Researcher: What surface does the binder cover? The target is a bacterial glutamine amidotransferase type-2 domain-containing protein, or possibly one domain of it, and the binder is a 64-residue minibinder.

Target: MSRIPDKSRIRRQAQDDKPKEECAIFGIFNSSEASNFTYLGLYSMQHRGQESSGIVSSDGEHLYRYAGMGLVAHIFTETKLKELQGYAAIGHNRYSTTGASF

Starting binder: MTRSFRERFRELRRNARDADEFRRFFAEIAERSGPVIFMRERRADSKRGVTFFFTRDGVRRRVD

Predicted starting complex, target first:
């Protein structure tokens, strides 16, 4: 019998009674505009309840990562997108769905 | 990518009204320039995800 009350109490948050988190994923390969297209794809899928977003890009030698809280346009400035170099990229949005009341 | 593409990119950021406009843009890019693009949304509450694949051969849509 395990004595881990704090973990059990954490699981009792309203996560079981509400829709779980939604997510969106975008990927692009073989493009000189990989991070810019990934930004646009994530932007097109974002919701008002957006919690966070992140992008990883690759030039075949290095991986470049950036992630943050909030809306896609607030997280990824033009300067940050230029730093996400490479010809391949994958990004994701994470959101919590606020249940409609009734 | 051409200068026309960059202009289209900026217009979409300013003016796009729905998700179909973004998807049509990605379809055009894949057809003309040859990157492979995928997009997936998944809702955890009961629905399967919807995935789009954009390649030079066209667009495929899957619900899973």
């Amino acid at each position: 019998m395990s004595r881990i009350p704090d973990k059990s109490r954490i699981r009792r948050q309203a996560q079981d009674d509400k829709p779980k988190e939604e997510c969106a994923i975008f990927g692009i390969f073989n493009s000189s505009e990989a991070s810019n297209f990934t930004y646009l794809g994530l932007y097109s899928m974002q919701h008002r309840g957006q919690e966070s977003s992140g992008i990883v890009s690759s030039d075949g030698e290095h991986l470049y990562r950036y992630a943050g809280m909030g809306l896609v346009a607030h997280i990824f400035t033009e300067t940050k997108l230029k730093e996400l170099q490479g010809y391949a990229a994958i990004g994701h949005n994470r959101y919590s769905t606020t249940g409609a009341s009734f | 990518m051409t200068r026309s593409f960059r202009e289209r990119f900026r217009e979409l950021r300013r003016n796009a009204r729905d998700a179909d406009e973004f998807r049509r843009f990605f379809a055009e890019i894949a057809e003309r320039s040859g990157p492979v693009i995928f997009m997936r949304e998944r809702r955890a509450d009961s629905k399967r995800g919807v995935t789009f694949f954009f390649t030079r051969d066209g667009v495929r849509r899957r619900v899973d």

Modeller: It covers the target's strand from C23 to F29 and a helical face including F37, Y39, L40 and Y43. A binder strand pairs with the former, and two binder helices rest on the latter. All structures and binding outcomes here are predictions, not measurements.

Researcher: With that design as the reference, what about changing the binder's F to W at position 26, R to L at 40, R to W at 42 and A to E at 44?

Modeller: That mutant ranks far worse, with no dependable placement on the target. Binder F26 normally nestles against target F26, L40 and G41, where tryptophan may be too bulky. Binder R40 and R42 make backbone hydrogen bonds, and A44 only grazes the target. No single change can be blamed.

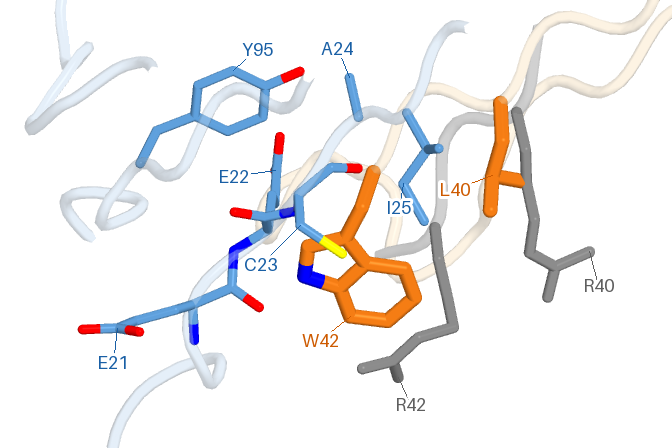
R to W at 42 and R to L at 40, overlaid on the reference pose near target C23 and I25, with old side chains gray, new ones orange and target residues blue. In every panel, a dashed line is a polar contact in that particular model; some don't hold up in repeat predictions, and the text doesn't count them.

Researcher: And F to N at position 5, F to H at 9, R to V at 13 and F to Y at 38?

Modeller: It comes out far behind in the prediction, and its position is uncertain. The binder's first helix uses F5, F9 and R13 to cover target N36, F37, Y39 and L40, so smaller or more polar replacements may cover them poorly. Tyrosine also adds a hydroxyl beside the target's nonpolar strand.

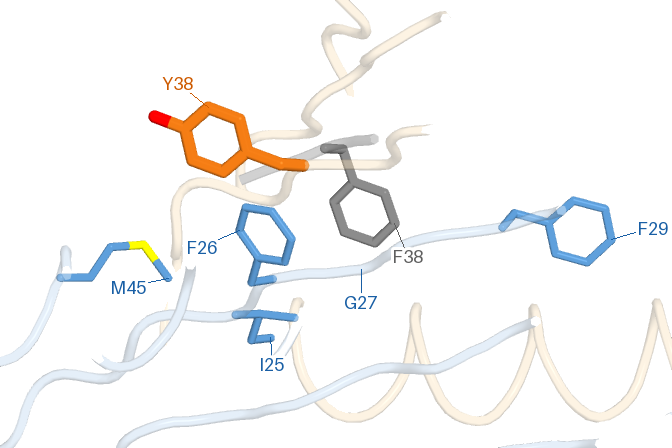
F to Y at 38, beside target I25, F26, G27 and F29.

Researcher: What about F to L at positions 22 and 25, P to I at 35 and D to K at 45?

Modeller: Together they are predicted to be strongly deleterious. Binder L22 keeps target L40 and S44 but loses Y43, while L25 no longer holds F37 or L40. Binder I35 adds target S31 to its I28 contact, and position 45 stays uninvolved. Lost aromatic coverage plausibly explains the drop.

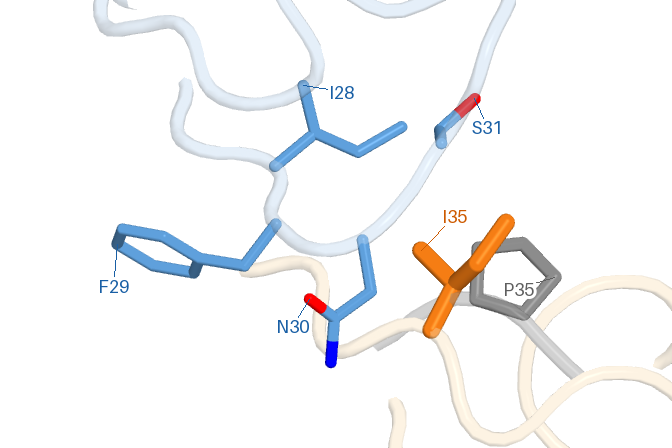
P to I at 35, near target I28 and S31.

Researcher: Take R to Y at position 6, F to H at 9, V to I at 36 and I to Y at 37.

Modeller: This ranks much worse and has no credible bound structure. Tyrosine cannot reproduce binder R6's salt bridge with target E33, and may crowd the spot where binder I37 meets target F26 and I28. The effects cannot be separated.

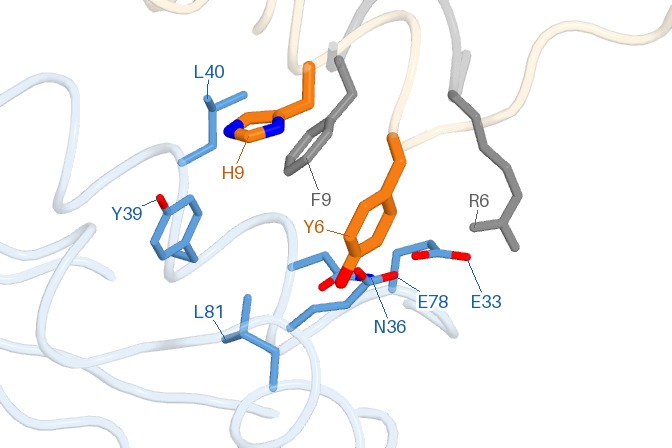
F to H at 9 and R to Y at 6, overlaid on the reference pose near target E33, Y39 and L40.

Researcher: What does E to N at position 41 do?

Modeller: It falls far behind in the prediction, leaving the placement unresolved. Binder E41, on the strand, lies against target M45, a modest contact that does not explain so large a loss.

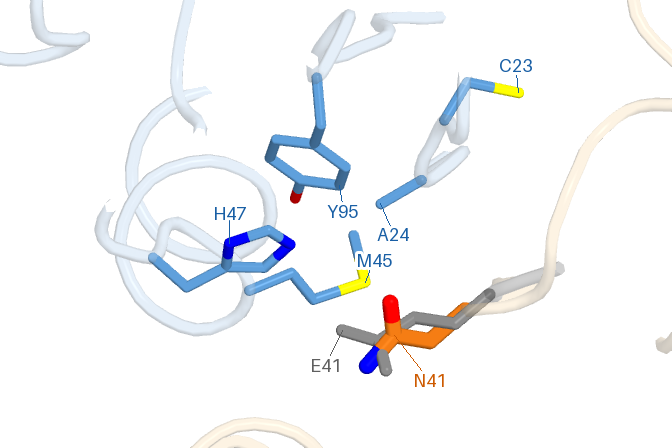
E to N at 41, near target A24, M45 and Y95.

Researcher: And R to Q at position 43?

Modeller: The mutant ranks far worse, without a trustworthy pose. Binder R43 sits in a loop against target E22. Removing positive charge beside a glutamate could matter, though no salt bridge is modelled there.

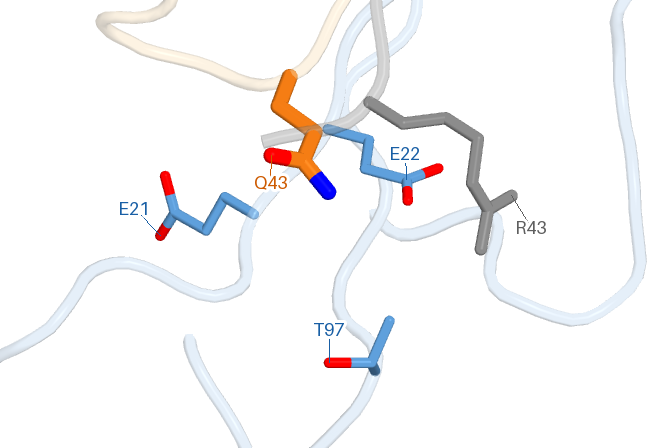
R to Q at 43, near target E21 and E22.

Researcher: How about F to V at position 9, F to A at 26, I to S at 29 and R to S at 42?

Modeller: The set is predicted to be highly deleterious, and no clear complex emerges. Binder F9, F26 and I29 cover the nonpolar patch around target F37 and L40. Shrinking them together probably leaves it poorly buried.

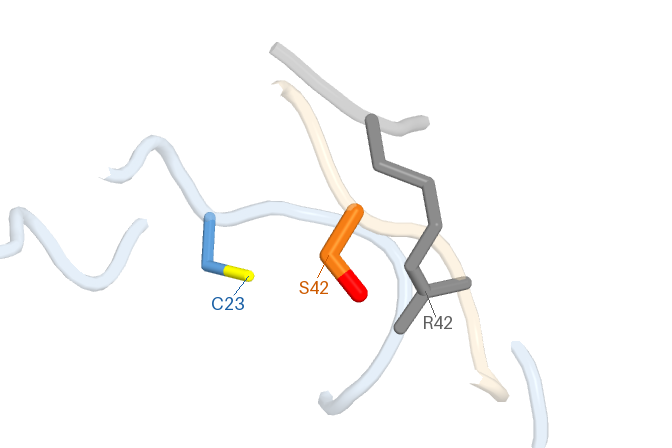
R to S at 42, beside target C23.

Researcher: Consider F to N at position 5, R to Y at 6, E to R at 41 and A to V at 44.

Modeller: It ranks much worse, with no reliable fit. The changes remove binder F5's ring from target F37 and the charge paired with target E33, and reverse a charge beside target M45. Any could contribute.

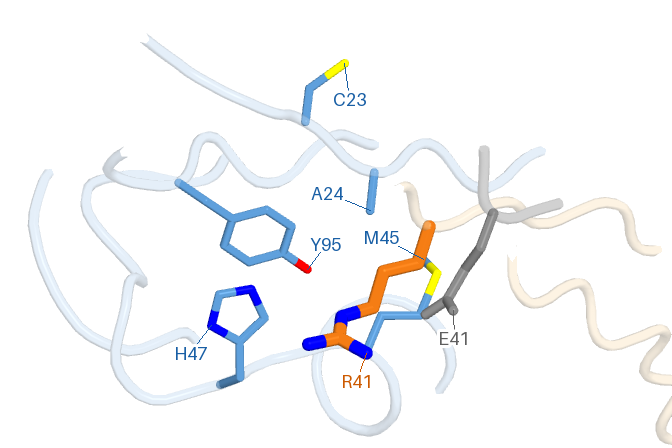
E to R at 41, near target M45, H47 and Y95.

Researcher: And R to E at position 13, with leucine replacing F at 22, F at 38 and R at 42?

Modeller: That comes out far behind in the prediction, its docking uncertain. Binder R13 and F22 normally reach target Y39 and Y43 respectively, and shorter side chains may fall short, but neither change is isolated.

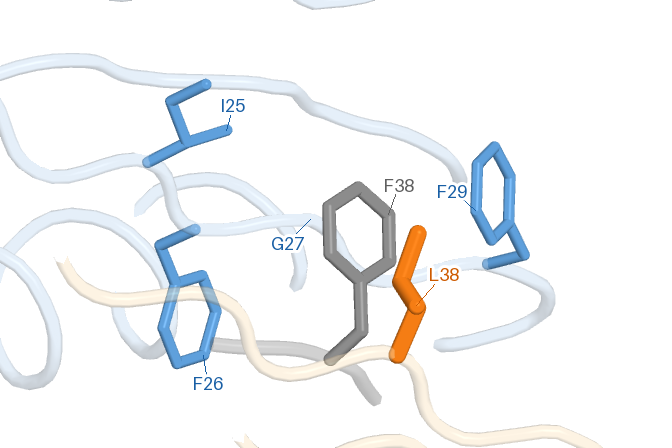
F to L at 38, overlaid on the reference pose near target I25 and F29.

Researcher: What about R to E at position 40?

Modeller: It is predicted to be strongly deleterious, with no convincing pose. Binder R40 bonds to target I25 through its backbone, which glutamate could also do. The charge reversal may matter, but the contacts don't show why.

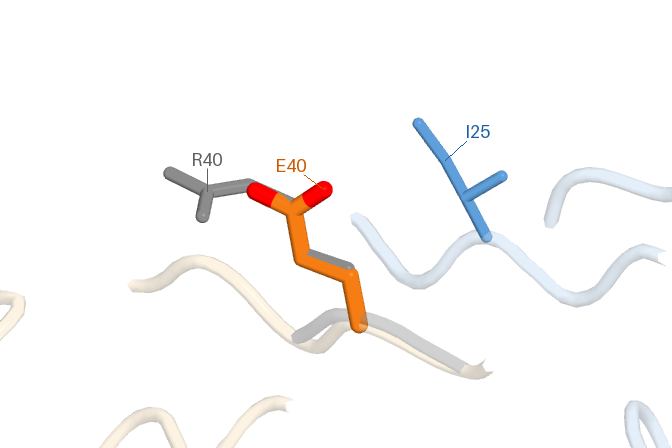
R to E at 40, beside target I25.

Researcher: And P to A at position 35?

Modeller: This mutant ranks better and becomes the reference. Binder A35 touches target I28, as proline does, and neighbouring binder G34 gains a backbone hydrogen bond to target N30. Removing proline's ring probably frees the loop to settle against the target just before the strands pair.

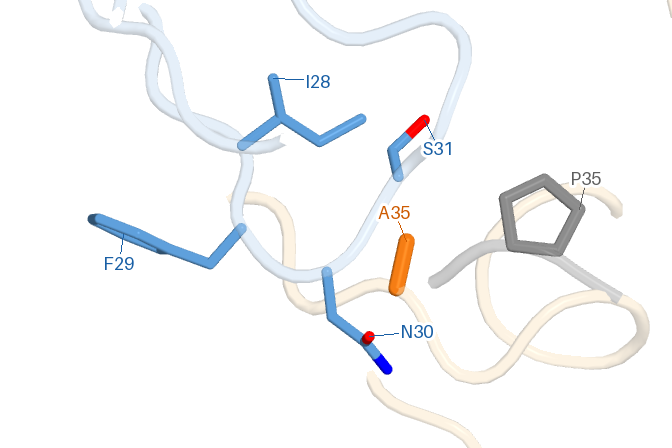
P to A at 35, near target I28 and N30.

Researcher: What about R to K at position 6, F to G at 22, I to N at 37 and E to V at 41?

Modeller: It ranks far worse than the A35 reference and cannot be placed reliably. Binder R6 and E41 have little contact in this reference. Likelier causes are stripping binder F22's ring from target L40, Y43 and S44, and putting a polar amide against target F26 and I28.

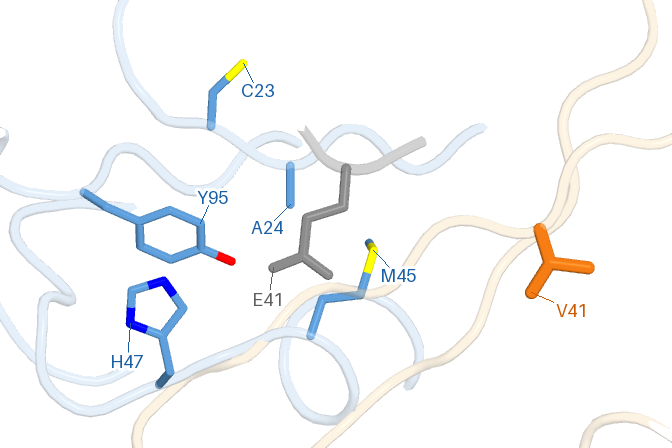
E to V at 41, overlaid on the reference pose near target M45 and Y95.

Researcher: How does E to N at position 41 fare with A35 present?

Modeller: Here it is predicted to be roughly neutral, so the reference stays. Binder E41 only brushes its surroundings, whereas N41 rests on target A24 and M45 and hydrogen-bonds to Y95, without a net gain. Since the same change is so costly with P35, the starting pose may simply be fragile.

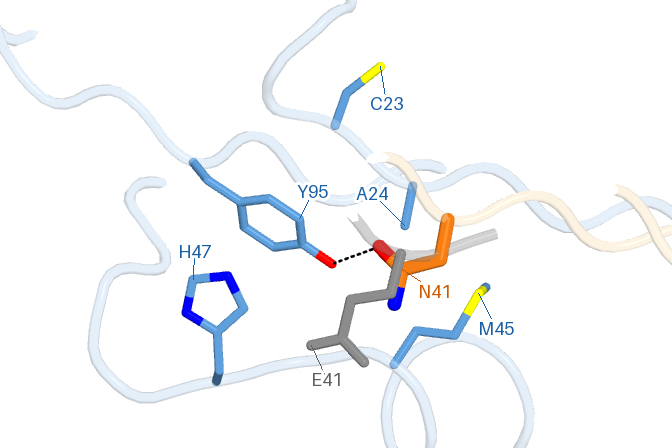
E to N at 41, near target A24, M45 and Y95.

Researcher: And F to V at position 38?

Modeller: It ranks about the same and is not kept. Binder V38 gives up the ring's packing on target I25, F26, G27 and F29 but retains the backbone bond to G27. Binder F5 gains target N36, and binder R13's hydrogen bond moves from target Y39 to Y43. Position 38 appears to need its backbone more than its ring.

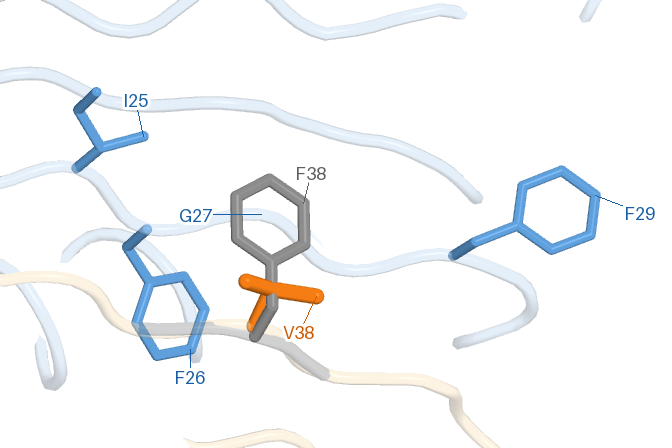
F to V at 38, beside target I25, G27 and F29.

Researcher: Take F to Y at position 22, F to L at 26, F to V at 38 and R to L at 40.

Modeller: The prediction puts it far behind, with no settled position. Valine at 38 is tolerated alone, so suspicion falls on the combination or the other changes: a hydroxyl near target Y43, a ring lost beside target G41, and a charge removed from the binder's strand.

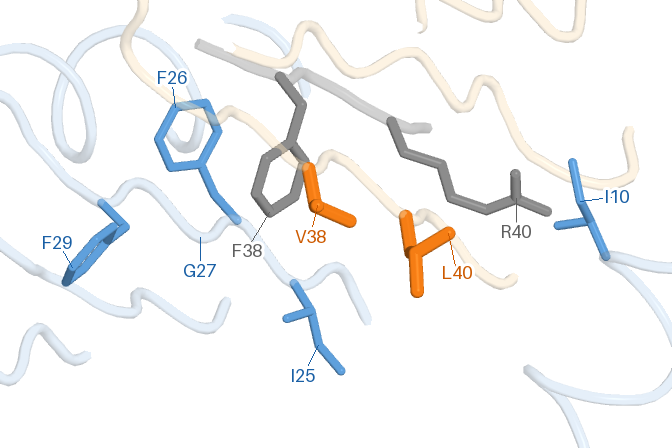
F to V at 38 and R to L at 40, near target I25 and F29.

Researcher: And F to M at position 22, I to L at 37, M to K at 39 and R to F at 40?

Modeller: This ranks far worse, and the complex is ill defined. Binder M39 lies against target F26 and M45, where burying lysine's charge could be costly, though the accompanying changes may share the blame.

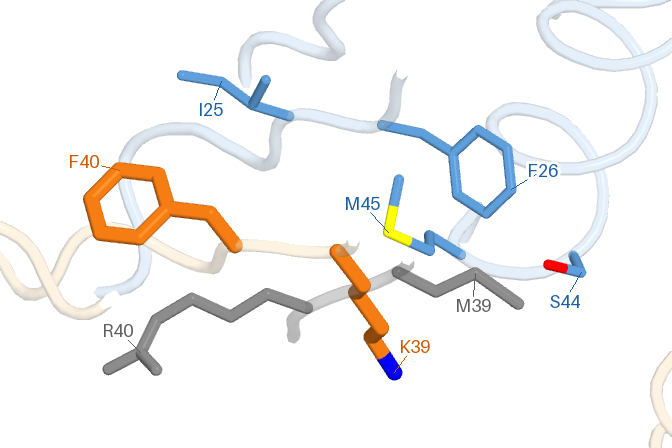
M to K at 39 and R to F at 40, near target I25, F26 and M45.

Researcher: What about E to R at position 7, F to R at 9, F to W at 22 and F to V at 38?

Modeller: That mutant comes out ahead in the prediction and becomes the reference. Binder R7, like E7, has no lasting target contact. R9 still lies on target Y39 and L40, presumably through its long hydrocarbon stem, and W22 offers a broader ring to target L40, Y43 and S44. V38 keeps only its backbone bond, while binder F5 gains target N36 and L40. Valine alone is neutral, and no one change can be credited.

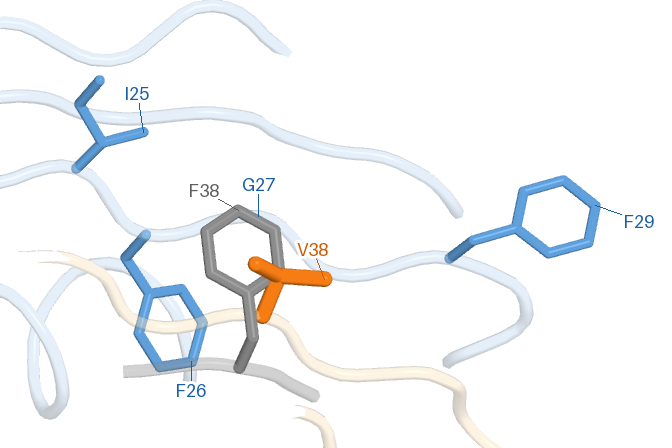
F to V at 38, near target I25, F26, G27 and F29.

Researcher: Which design is best overall?

Modeller: The one carrying R7, R9, W22, A35 and V38. It ranks better than the start, and its interface is predicted with confidence.

Final binder: MTRSFRRRRRELRRNARDADEWRRFFAEIAERSGAVIVMRERRADSKRGVTFFFTRDGVRRRVD

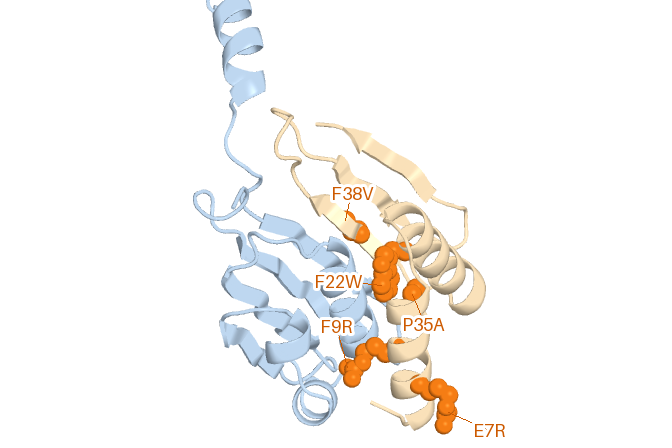
The whole final complex, with the target pale blue, the binder pale orange and side chains that differ from the start as orange spheres.

Researcher: So what does this target want from a binder?

Modeller: The predictions favor a strand whose positions 36, 38 and 40 bond through the backbone to target F29, G27 and I25, preceded by alanine rather than proline at 35. Valine suffices at 38, while binder I37 and M39 supply nonpolar packing around target F26.

On the helices, they favor aromatics at binder positions 5, 22, 25 and 26, plus I29, covering the face around target F37, L40 and Y43. Long side chains suit the edge: binder R9 and R13 reach target Y39, and binder R6 forms a salt bridge with target E78.

Avoid shrinking the nonpolar core or making it polar, although that evidence comes from combined changes. Be wary, too, of replacing binder R40 or R43, where single changes are predicted to be very costly, at least in the starting design.